User: The site on small ribosomal subunit protein uS11c, from lamiids, mixes greasy and polar side chains across a set of strands, beside a loop bearing arginines. How does a helical minibinder cover the hydrophobic part while accommodating the polar and charged groups around it?

The target is: MAKAIPRTGSRRNVRIGSRKSARRIPKGVIHVQASFNNTIVTVTDVRGRVVSWASAGTSGFKGTRRGTPFAAQTAATNAIHTVVDQGMQRAEVMIKGPGLGRDAALRAIRRSGILLTFVRDVTPMPHNGCRPPKKRRV

The 88-residue starting binder is: SDYAERVKGRFFVELATILVEAGSVAEAVRRMKRLLIEVRRKARRTRSEEIAEFGDALEEMIRRTEEENLNMGEVEGLIGEIHKRFFQ

The predicted pose of the binder on its target:
Amino acid sequence: MAKAIPRTGSRRNVRIGSRKSARRIPKGVIHVQASFNNTIVTVTDVRGRVVSWASAGTSGFKGTRRGTPFAAQTAATNAIHTVVDQGMQRAEVMIKGPGLGRDAALRAIRRSGILLTFVRDVTPMPHNGCRPPKKRRV
Amino acid sequence: SDYAERVKGRFFVELATILVEAGSVAEAVRRMKRLLIEVRRKARRTRSEEIAEFGDALEEMIRRTEEENLNMGEVEGLIGEIHKRFFQ
């Protein structure tokens, strides 16, 4: 459950000089980029323009904690928050990397209410040789 | 323009990939420098000031990273600044 907007309660009619909140983005692509050191979630529209992004680091996790499932969940929630407010209803998910946070990020994205039309793993082949037997043939 | 925004978006995703995959700041810088070459090439081929401006920001980020001895968390913060500048 992600908060749509953090409210401090004392902000009277916050007038931001460049409010472009009128742009509706009903469809997009969510890129989950994970390693065991970090997770970054970037949301683009269907044309490839970046609309939102967050990382475990920008969500307040440091060091090895950036690679944890909890950090990934938080990053995904933060990145998705903005695009849900902009009306995103459908998205493809592109998952890259072997990190521990990829499932946690995906779970957070699934909870957001955005319809996931595709989930595609685009990881460069971290083939079965990630930790091969020591010189299997030699 | 719409084309330039798509190209910048692609480069930004590549930049985020570098941050996630690099095992050290030195590796991140090497990869960012290679990315900068591609950004500059694209800007010239398309005659796009918007893409060139993105390249200028990337170059400045690389310079600050090296001169200020930034750690990966601080580099991540600079990427966030690029996002705000070019995609908000």
């Amino acid at each position: 459950m992600a908060k749509a907007i953090p409210r401090t309660g004392s902000r009277r009619n916050v007038r931001i000089g460049s409010r472009k909140s009128a742009r509706r983005i009903p469809k997009g692509v969510i890129h989950v980029q994970a390693s065991f050191n970090n997770t970054i979630v970037t949301v683009t529209d269907v044309r490839g323009r970046v609309v939102s992004w967050a990382s475990a680091g920008t969500s307040g996790f440091k060091g090895t904690r950036r690679g944890t499932p909890f950090a990934a969940q938080t990053a995904a929630t933060n990145a998705i928050h903005t695009v849900v407010d902009q009306g995103m209803q459908r998205a493809e998910v592109m998952i890259k990397g072997p990190g521990l946070g990829r499932d946690a990020a995906l779970r957070a994205i699934r909870r957001s209410g955005i319809l996931l039309t595709f989930v595609r793993d685009v990881t460069p082949m971290p083939h079965n040789g990630c930790r091969p037997p020591k010189k299997r043939r030699v | 323009s719409d084309y330039a925004e798509r190209v910048k978006g692609r480069f930004f995703v590549e930049l985020a990939t570098i941050l996630v995959e690099a095992g050290s700041v030195a590796e991140a810088v090497r990869r960012m420098k290679r990315l900068l070459i591609e950004v500059r090439r694209k800007a010239r081929r398309t005659r796009s000031e918007e893409i060139a401006e993105f390249g200028d920001a990337l170059e400045e980020m690389i310079r600050r990273t090296e001169e200020e001895n930034l750690n990966m968390g601080e580099v991540e913060g600079l990427i966030g600044e690029i996002h705000k500048r070019f995609f908000q």

Reply: The starting design lays helices 1 and 4 against that surface. Every structure and outcome here is a computational prediction, and none comes from an assay. Each variant is built on the current lead, the best design so far, and compared with it. Mutations are always in the binder.

User: Gly9, on helix 1, only grazes the target's Gly48 and Val50. Is valine in place of Gly9 a downgrade from the starting design?

Reply: Yes, a predicted downgrade. The variant has no reliable modelled placement on the target. Glycine may let the helix lie close to the loop, where a branched side chain would crowd it.

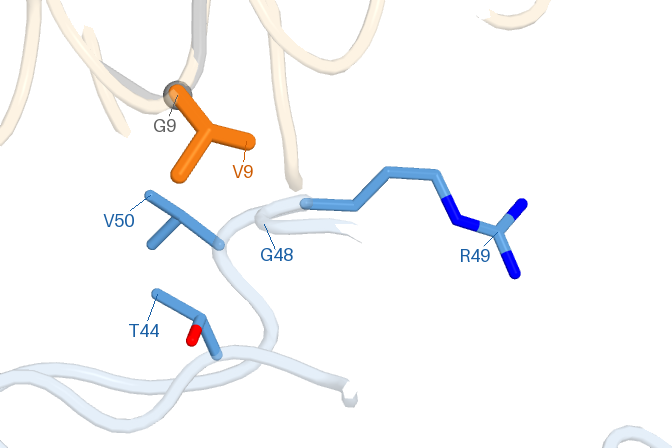
Valine in place of Gly9, laid onto the earlier design's pose near target Gly48 and Val50, with the old residue gray, the new one orange and the target's residues blue. Dashes in these pictures mark polar contacts in a single prediction; the text counts only contacts that most of the models share.

User: Would ordering aspartate in place of Gly9, beside the same loop, give me a better binder?

Reply: No, a worse one is expected, again with no dependable binding arrangement. An acid might seem suited to the loop's arginines, but room probably matters more here than charge.

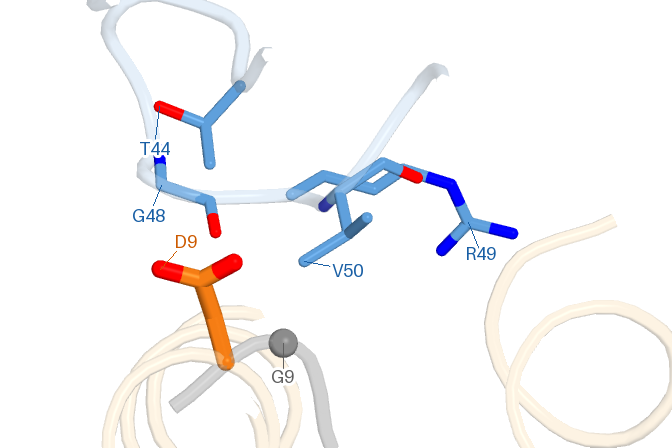
Aspartate in place of Gly9, with target Thr44, Gly48, Arg49 and Val50.

User: I only have budget for improvements. Val20, on helix 1, rests against target Gln33, Ala34, Ser35 and Ile40, with a backbone hydrogen bond to Ser35. Does alanine in place of Val20 qualify?

Reply: It qualifies; predicted binding goes up, and this becomes the current lead. Alanine keeps the hydrogen bond and the packing against target Gln33 and Ile40. The binder's His83 gains a hydrogen bond to the target's Val50 backbone, and its Phe87 meets target Arg49. Meanwhile, binder Val13 and Thr17 lose hydrogen bonds to target Gln33, and binder Ala16 eases off target Ile40. The smaller side chain seemingly lets both helices settle differently.

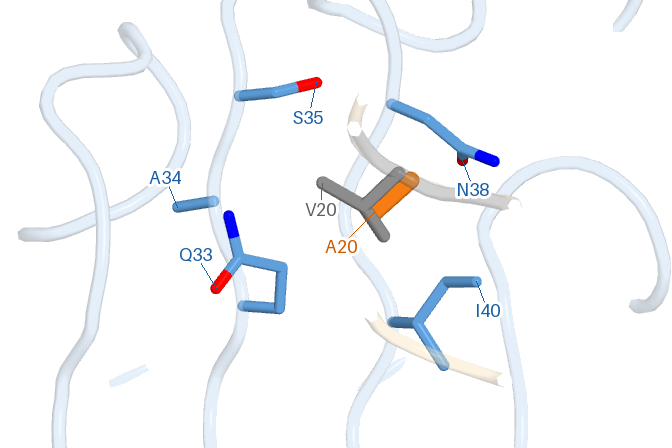
Alanine in place of Val20, with target Gln33, Ser35 and Ile40.

User: Gly9 still skims target Gly48 and Val50. Should asparagine in place of Gly9 count as a downgrade from the current lead?

Reply: Yes, a large predicted downgrade, with no convincing docked structure. Asparagine is neutral, so negative charge alone is unlikely to explain the trouble at this position.

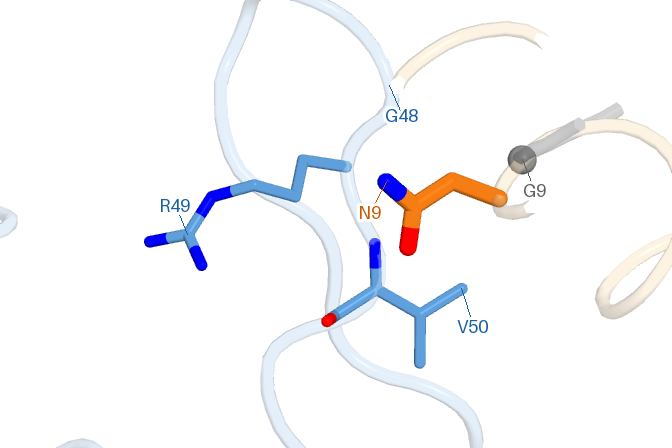
Asparagine in place of Gly9, with target Gly48, Arg49 and Val50.

User: Ile79, on helix 4, leans on the target's Trp53. Would methionine in place of Ile79 give me a better binder than I have now?

Reply: Yes, a far better one by prediction, and it joins Ala20 in the current lead. Methionine also lies against Trp53, while binder Glu76 loses its salt bridge to target Arg66. Those contacts don't explain the gain, though a flexible, unbranched chain may fit the flat indole ring more closely.

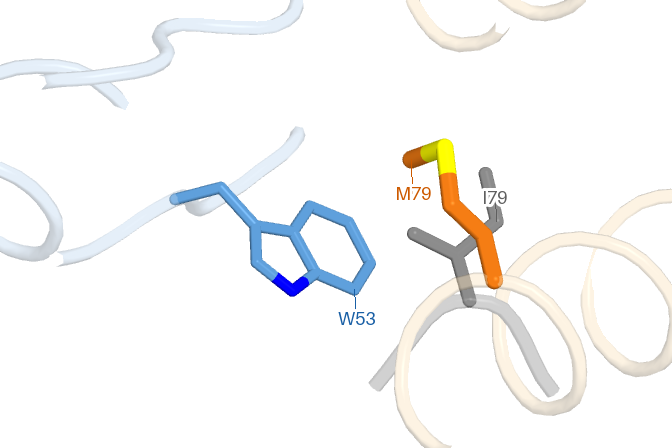
Methionine in place of Ile79, with target Trp53.

User: Phe12, on helix 1, nestles against target Thr42, Val50 and Trp53. Does serine in place of Phe12 earn a share of my budget?

Reply: It doesn't; computed binding drops sharply. Serine just brushes Val50, and binder His83 loses its hydrogen bond to that residue's backbone, although binder Glu76 regains its salt bridge to target Arg66. A small polar group probably leaves the hydrophobic patch poorly covered.

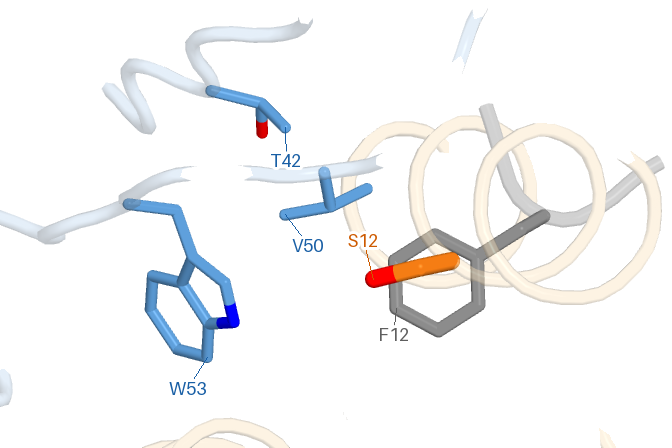
Serine in place of Phe12, with target Thr42, Val50 and Trp53.

User: In the current lead, Arg6 on helix 1 makes only glancing contact with target Val46, Arg47 and Gly48. Is glutamine in place of Arg6 a step down?

Reply: No, essentially a lateral move in the predictions, so Arg6 stays. Glutamine lightly touches target Arg47, and neither side chain appears to contribute much.

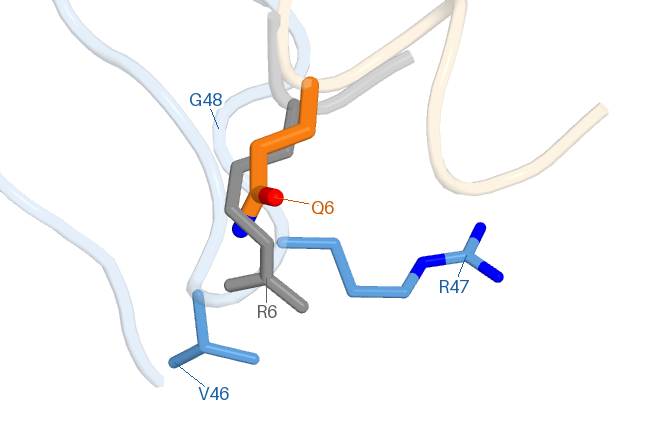
Glutamine in place of Arg6, with target Val46, Arg47 and Gly48.

User: Ala16, on helix 1, sits just within reach of target Gln33, Ile40 and Thr42. Would ordering lysine in place of Ala16 get me a better binder?

Reply: No, a far worse one is predicted, with no trustworthy placement. Alanine's light contact need not mean spare room: lysine probably forces a long, charged chain into a narrow gap over the strands.

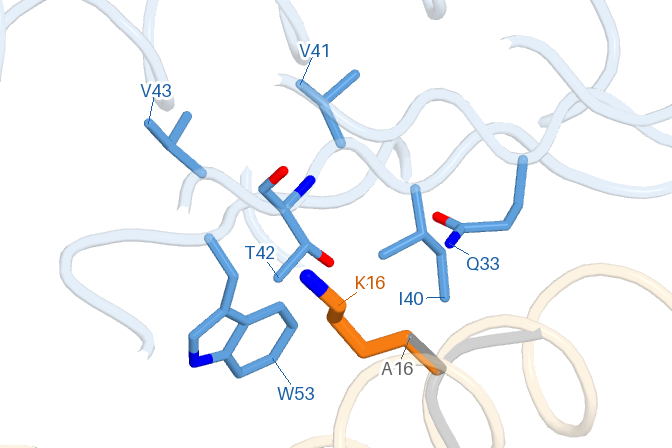
Lysine in place of Ala16, laid onto the earlier design's pose near target Gln33, Ile40, Thr42 and Trp53.

User: The binder's Gly55, on helix 3, has no consistent contact with the target. Does alanine in place of Gly55 qualify as an improvement?

Reply: It doesn't; predicted binding is flat, and glycine stays. Alanine makes no lasting contact either. It generally favors helices more than glycine does, but no benefit shows here.

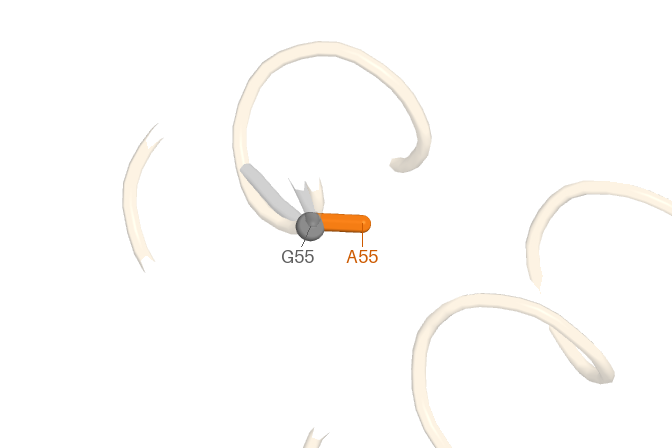
Alanine in place of Gly55, with no target residue close enough to draw.

User: Met79 lies against target Trp53. Should I consider phenylalanine in place of Met79 a downgrade?

Reply: Yes, a large one by prediction. Phenylalanine still meets Trp53, but binder His83 loses its hydrogen bond to the target's Val50 backbone. The rigid ring may shift helix 4. With isoleucine also behind methionine, shape seems to matter beyond greasiness.

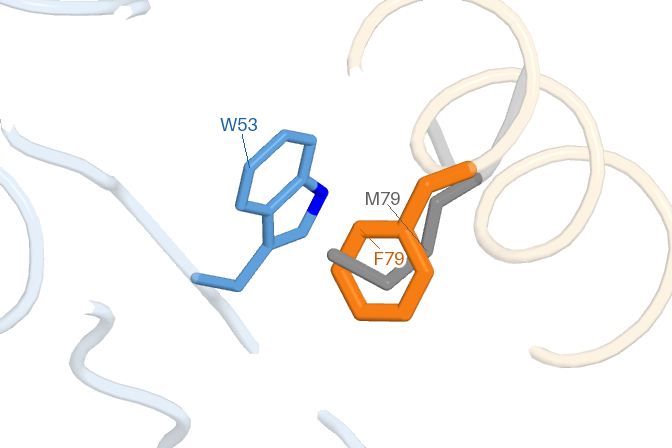
Phenylalanine in place of Met79, with target Trp53.

User: Arg6 skirts target Val46, Arg47 and Gly48. Would lysine in place of Arg6 buy me a better binder?

Reply: No, an equivalent one is expected, and the current lead stands. Lysine keeps the positive charge and only grazes target Arg47. Since neutral glutamine fares similarly, charge seems unimportant here.

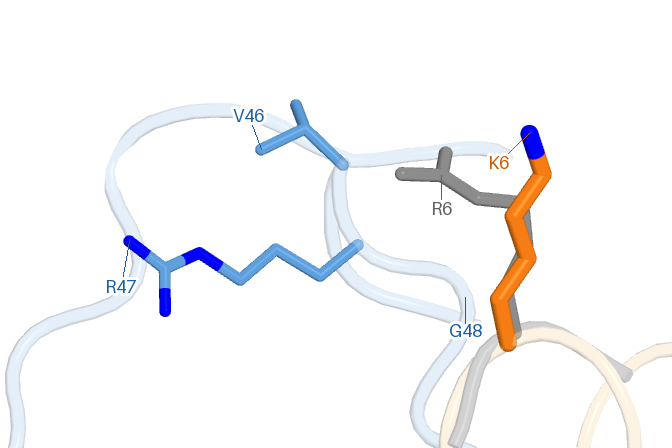
Lysine in place of Arg6, with target Val46, Arg47 and Gly48.

User: Ala20 fits against target Gln33 and Ile40, with its backbone hydrogen bond to Ser35. Does tryptophan in place of Ala20 make the cut?

Reply: It doesn't; modelled binding falls steeply, and no credible complex emerges. The bulky indole probably holds helix 1 away from the strands.

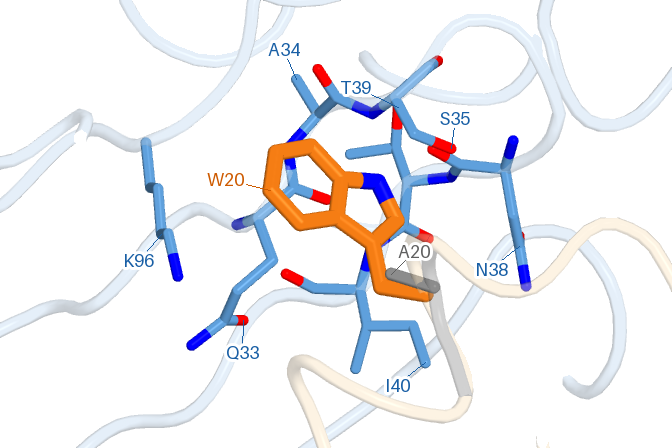
Tryptophan in place of Ala20, laid onto the earlier design's pose near target Gln33, Ser35, Ile40 and Lys96.

User: At that same contact with target Gln33, Ser35 and Ile40, is leucine in place of Ala20 a downgrade?

Reply: Yes, a severe predicted downgrade, also without a reliable placement. Alanine outranks valine, and both larger residues fare far worse than alanine, which suggests a tight size limit.

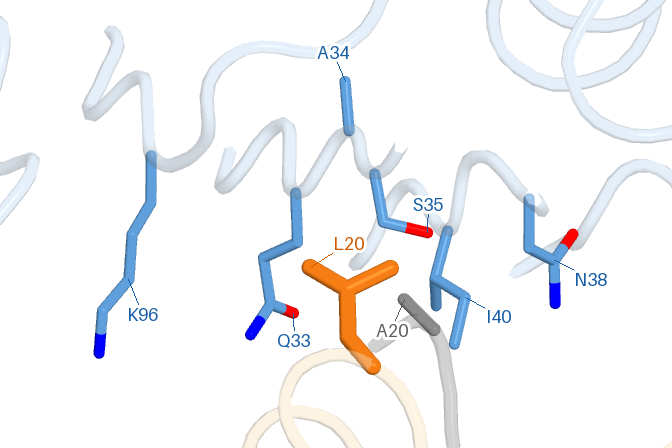
Leucine in place of Ala20, with target Gln33, Ser35, Ile40 and Lys96.

User: Glu21, on helix 1, has a salt bridge to target Lys96 and a backbone hydrogen bond to target Asn37. Would ordering arginine in place of Glu21 improve on what I have?

Reply: No, it is predicted to bind equivalently, so Glu21 stays. Arginine gives up both interactions and rests against target Ser35. The new contact may compensate, or the salt bridge may be worth little, as is common when water competes for the charges.

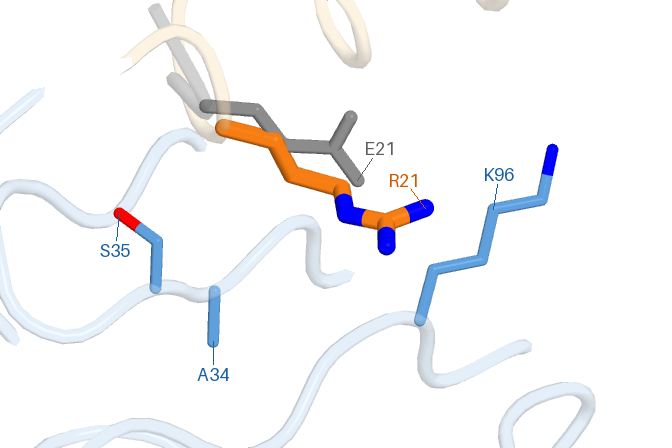
Arginine in place of Glu21, with target Ala34, Ser35 and Lys96.

User: Glu5, on helix 1, lies along target Arg49 and forms a salt bridge with it. Does methionine in place of Glu5 qualify for my budget?

Reply: It qualifies; computed binding rises, and Met5 joins Ala20 and Met79 in the current lead. Methionine keeps the packing without the salt bridge, and binder Arg6 gains a hydrogen bond to the target's Val46 backbone. Arginine has a hydrocarbon stem as well as a charged tip, and methionine may cover that stem without the cost of stripping water from an acid.

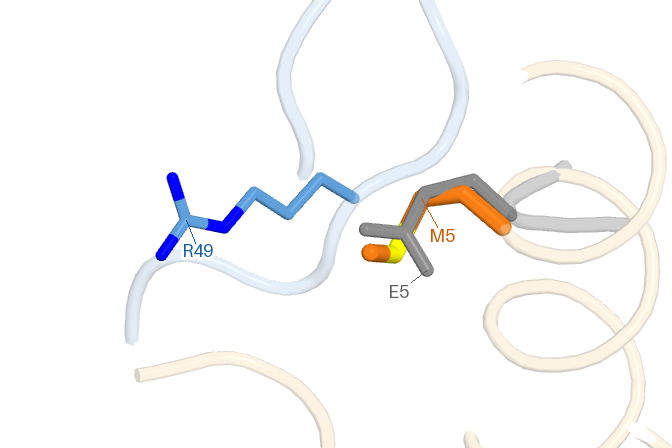
Methionine in place of Glu5, with target Arg49.

User: Gly9 remains in faint contact with target Gly48 and Val50. Is tyrosine in place of Gly9 a downgrade from this lead?

Reply: Yes, a large predicted downgrade, with no dependable docked arrangement. Branched, acidic, neutral polar and aromatic replacements all lose ground, so the likeliest explanation is too little room for their side chains.

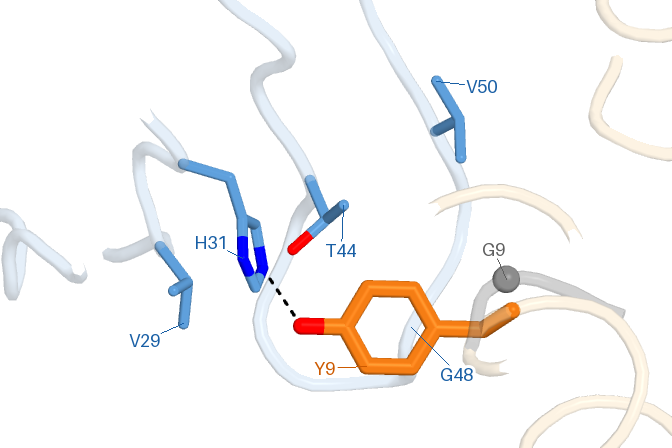
Tyrosine in place of Gly9, with target Val29, His31, Thr44, Gly48 and Val50.

User: Arg6 now presses against target Arg47 and hydrogen bonds to the target's Val46 backbone. Would tryptophan in place of Arg6 give me a better binder?

Reply: No, an equivalent one by prediction, so arginine stays. Tryptophan keeps the packing against Arg47 but lacks the hydrogen bond. Tolerance of such bulk suggests open space around this position.

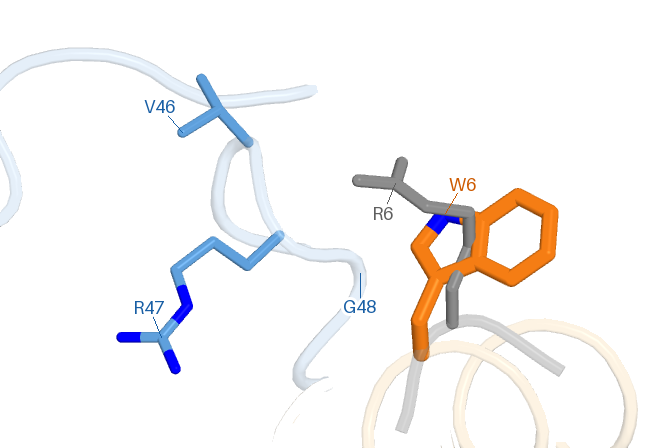
Tryptophan in place of Arg6, with target Val46, Arg47 and Gly48.

User: With Met5 present and Arg6 engaging target Val46 and Arg47, does glutamine in place of Arg6 qualify?

Reply: It doesn't; expected binding is flat, and the current lead is unchanged. Glutamine merely brushes target Arg47 and Gly48, so the arginine's hydrogen bond appears dispensable.

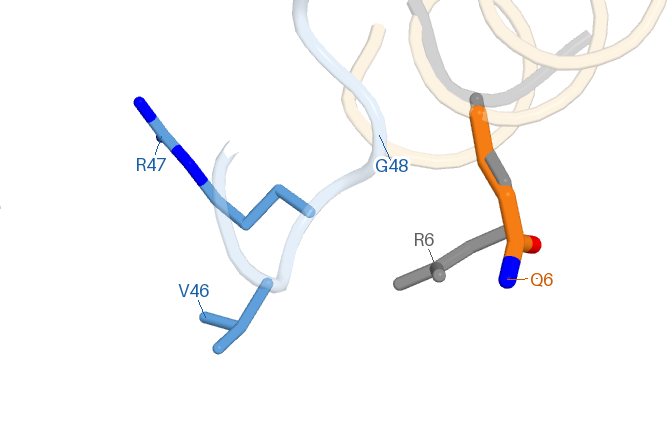
Glutamine in place of Arg6, shown with target Val46, Arg47 and Gly48.

User: Which design is best overall?

Reply: The one with methionine in place of Glu5, alanine in place of Val20 and methionine in place of Ile79. It is predicted to bind far better than the start, and its interface is modelled with confidence.

Its sequence is: SDYAMRVKGRFFVELATILAEAGSVAEAVRRMKRLLIEVRRKARRTRSEEIAEFGDALEEMIRRTEEENLNMGEVEGLMGEIHKRFFQ

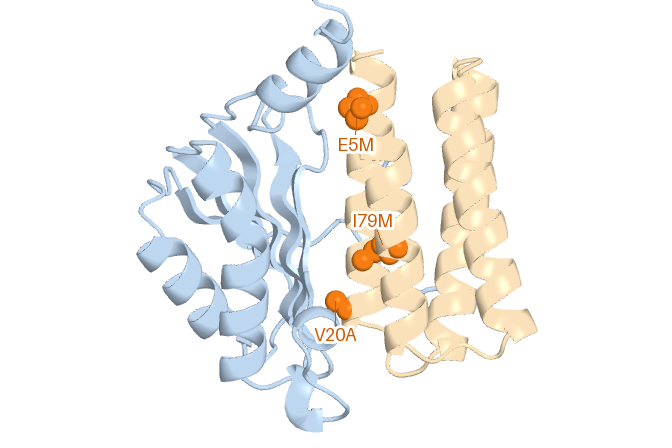
The whole final complex, with the target pale blue, the binder pale orange and the side chains that differ from the start as orange spheres.

User: What does this target want from a binder?

Reply: The predictions favor hydrophobic cover over the target's Ile40, Val50 and Trp53. In the binder, that means a large nonpolar side chain like Phe12, with flexible Met79 preferred to isoleucine or phenylalanine. They also favor small residues where helix 1 seems to run closest to the target, at Gly9, Ala16 and Ala20, and methionine over glutamate at position 5, against target Arg49.

On helix 4, Glu76 hydrogen bonds to target Asn38 and Ser55, while the binder's His83 and Phe87 between them engage target Arg49, Val50 and Trp53, though no variant tests those three binder positions directly. Binder positions 6, 21 and 55 tolerate the mutations tried without gaining from them.

The predictions argue against adding bulk at binder positions 9, 16 or 20, or trading Phe12 for a small polar residue. Close fit appears to count for more at this site than keeping any one salt bridge.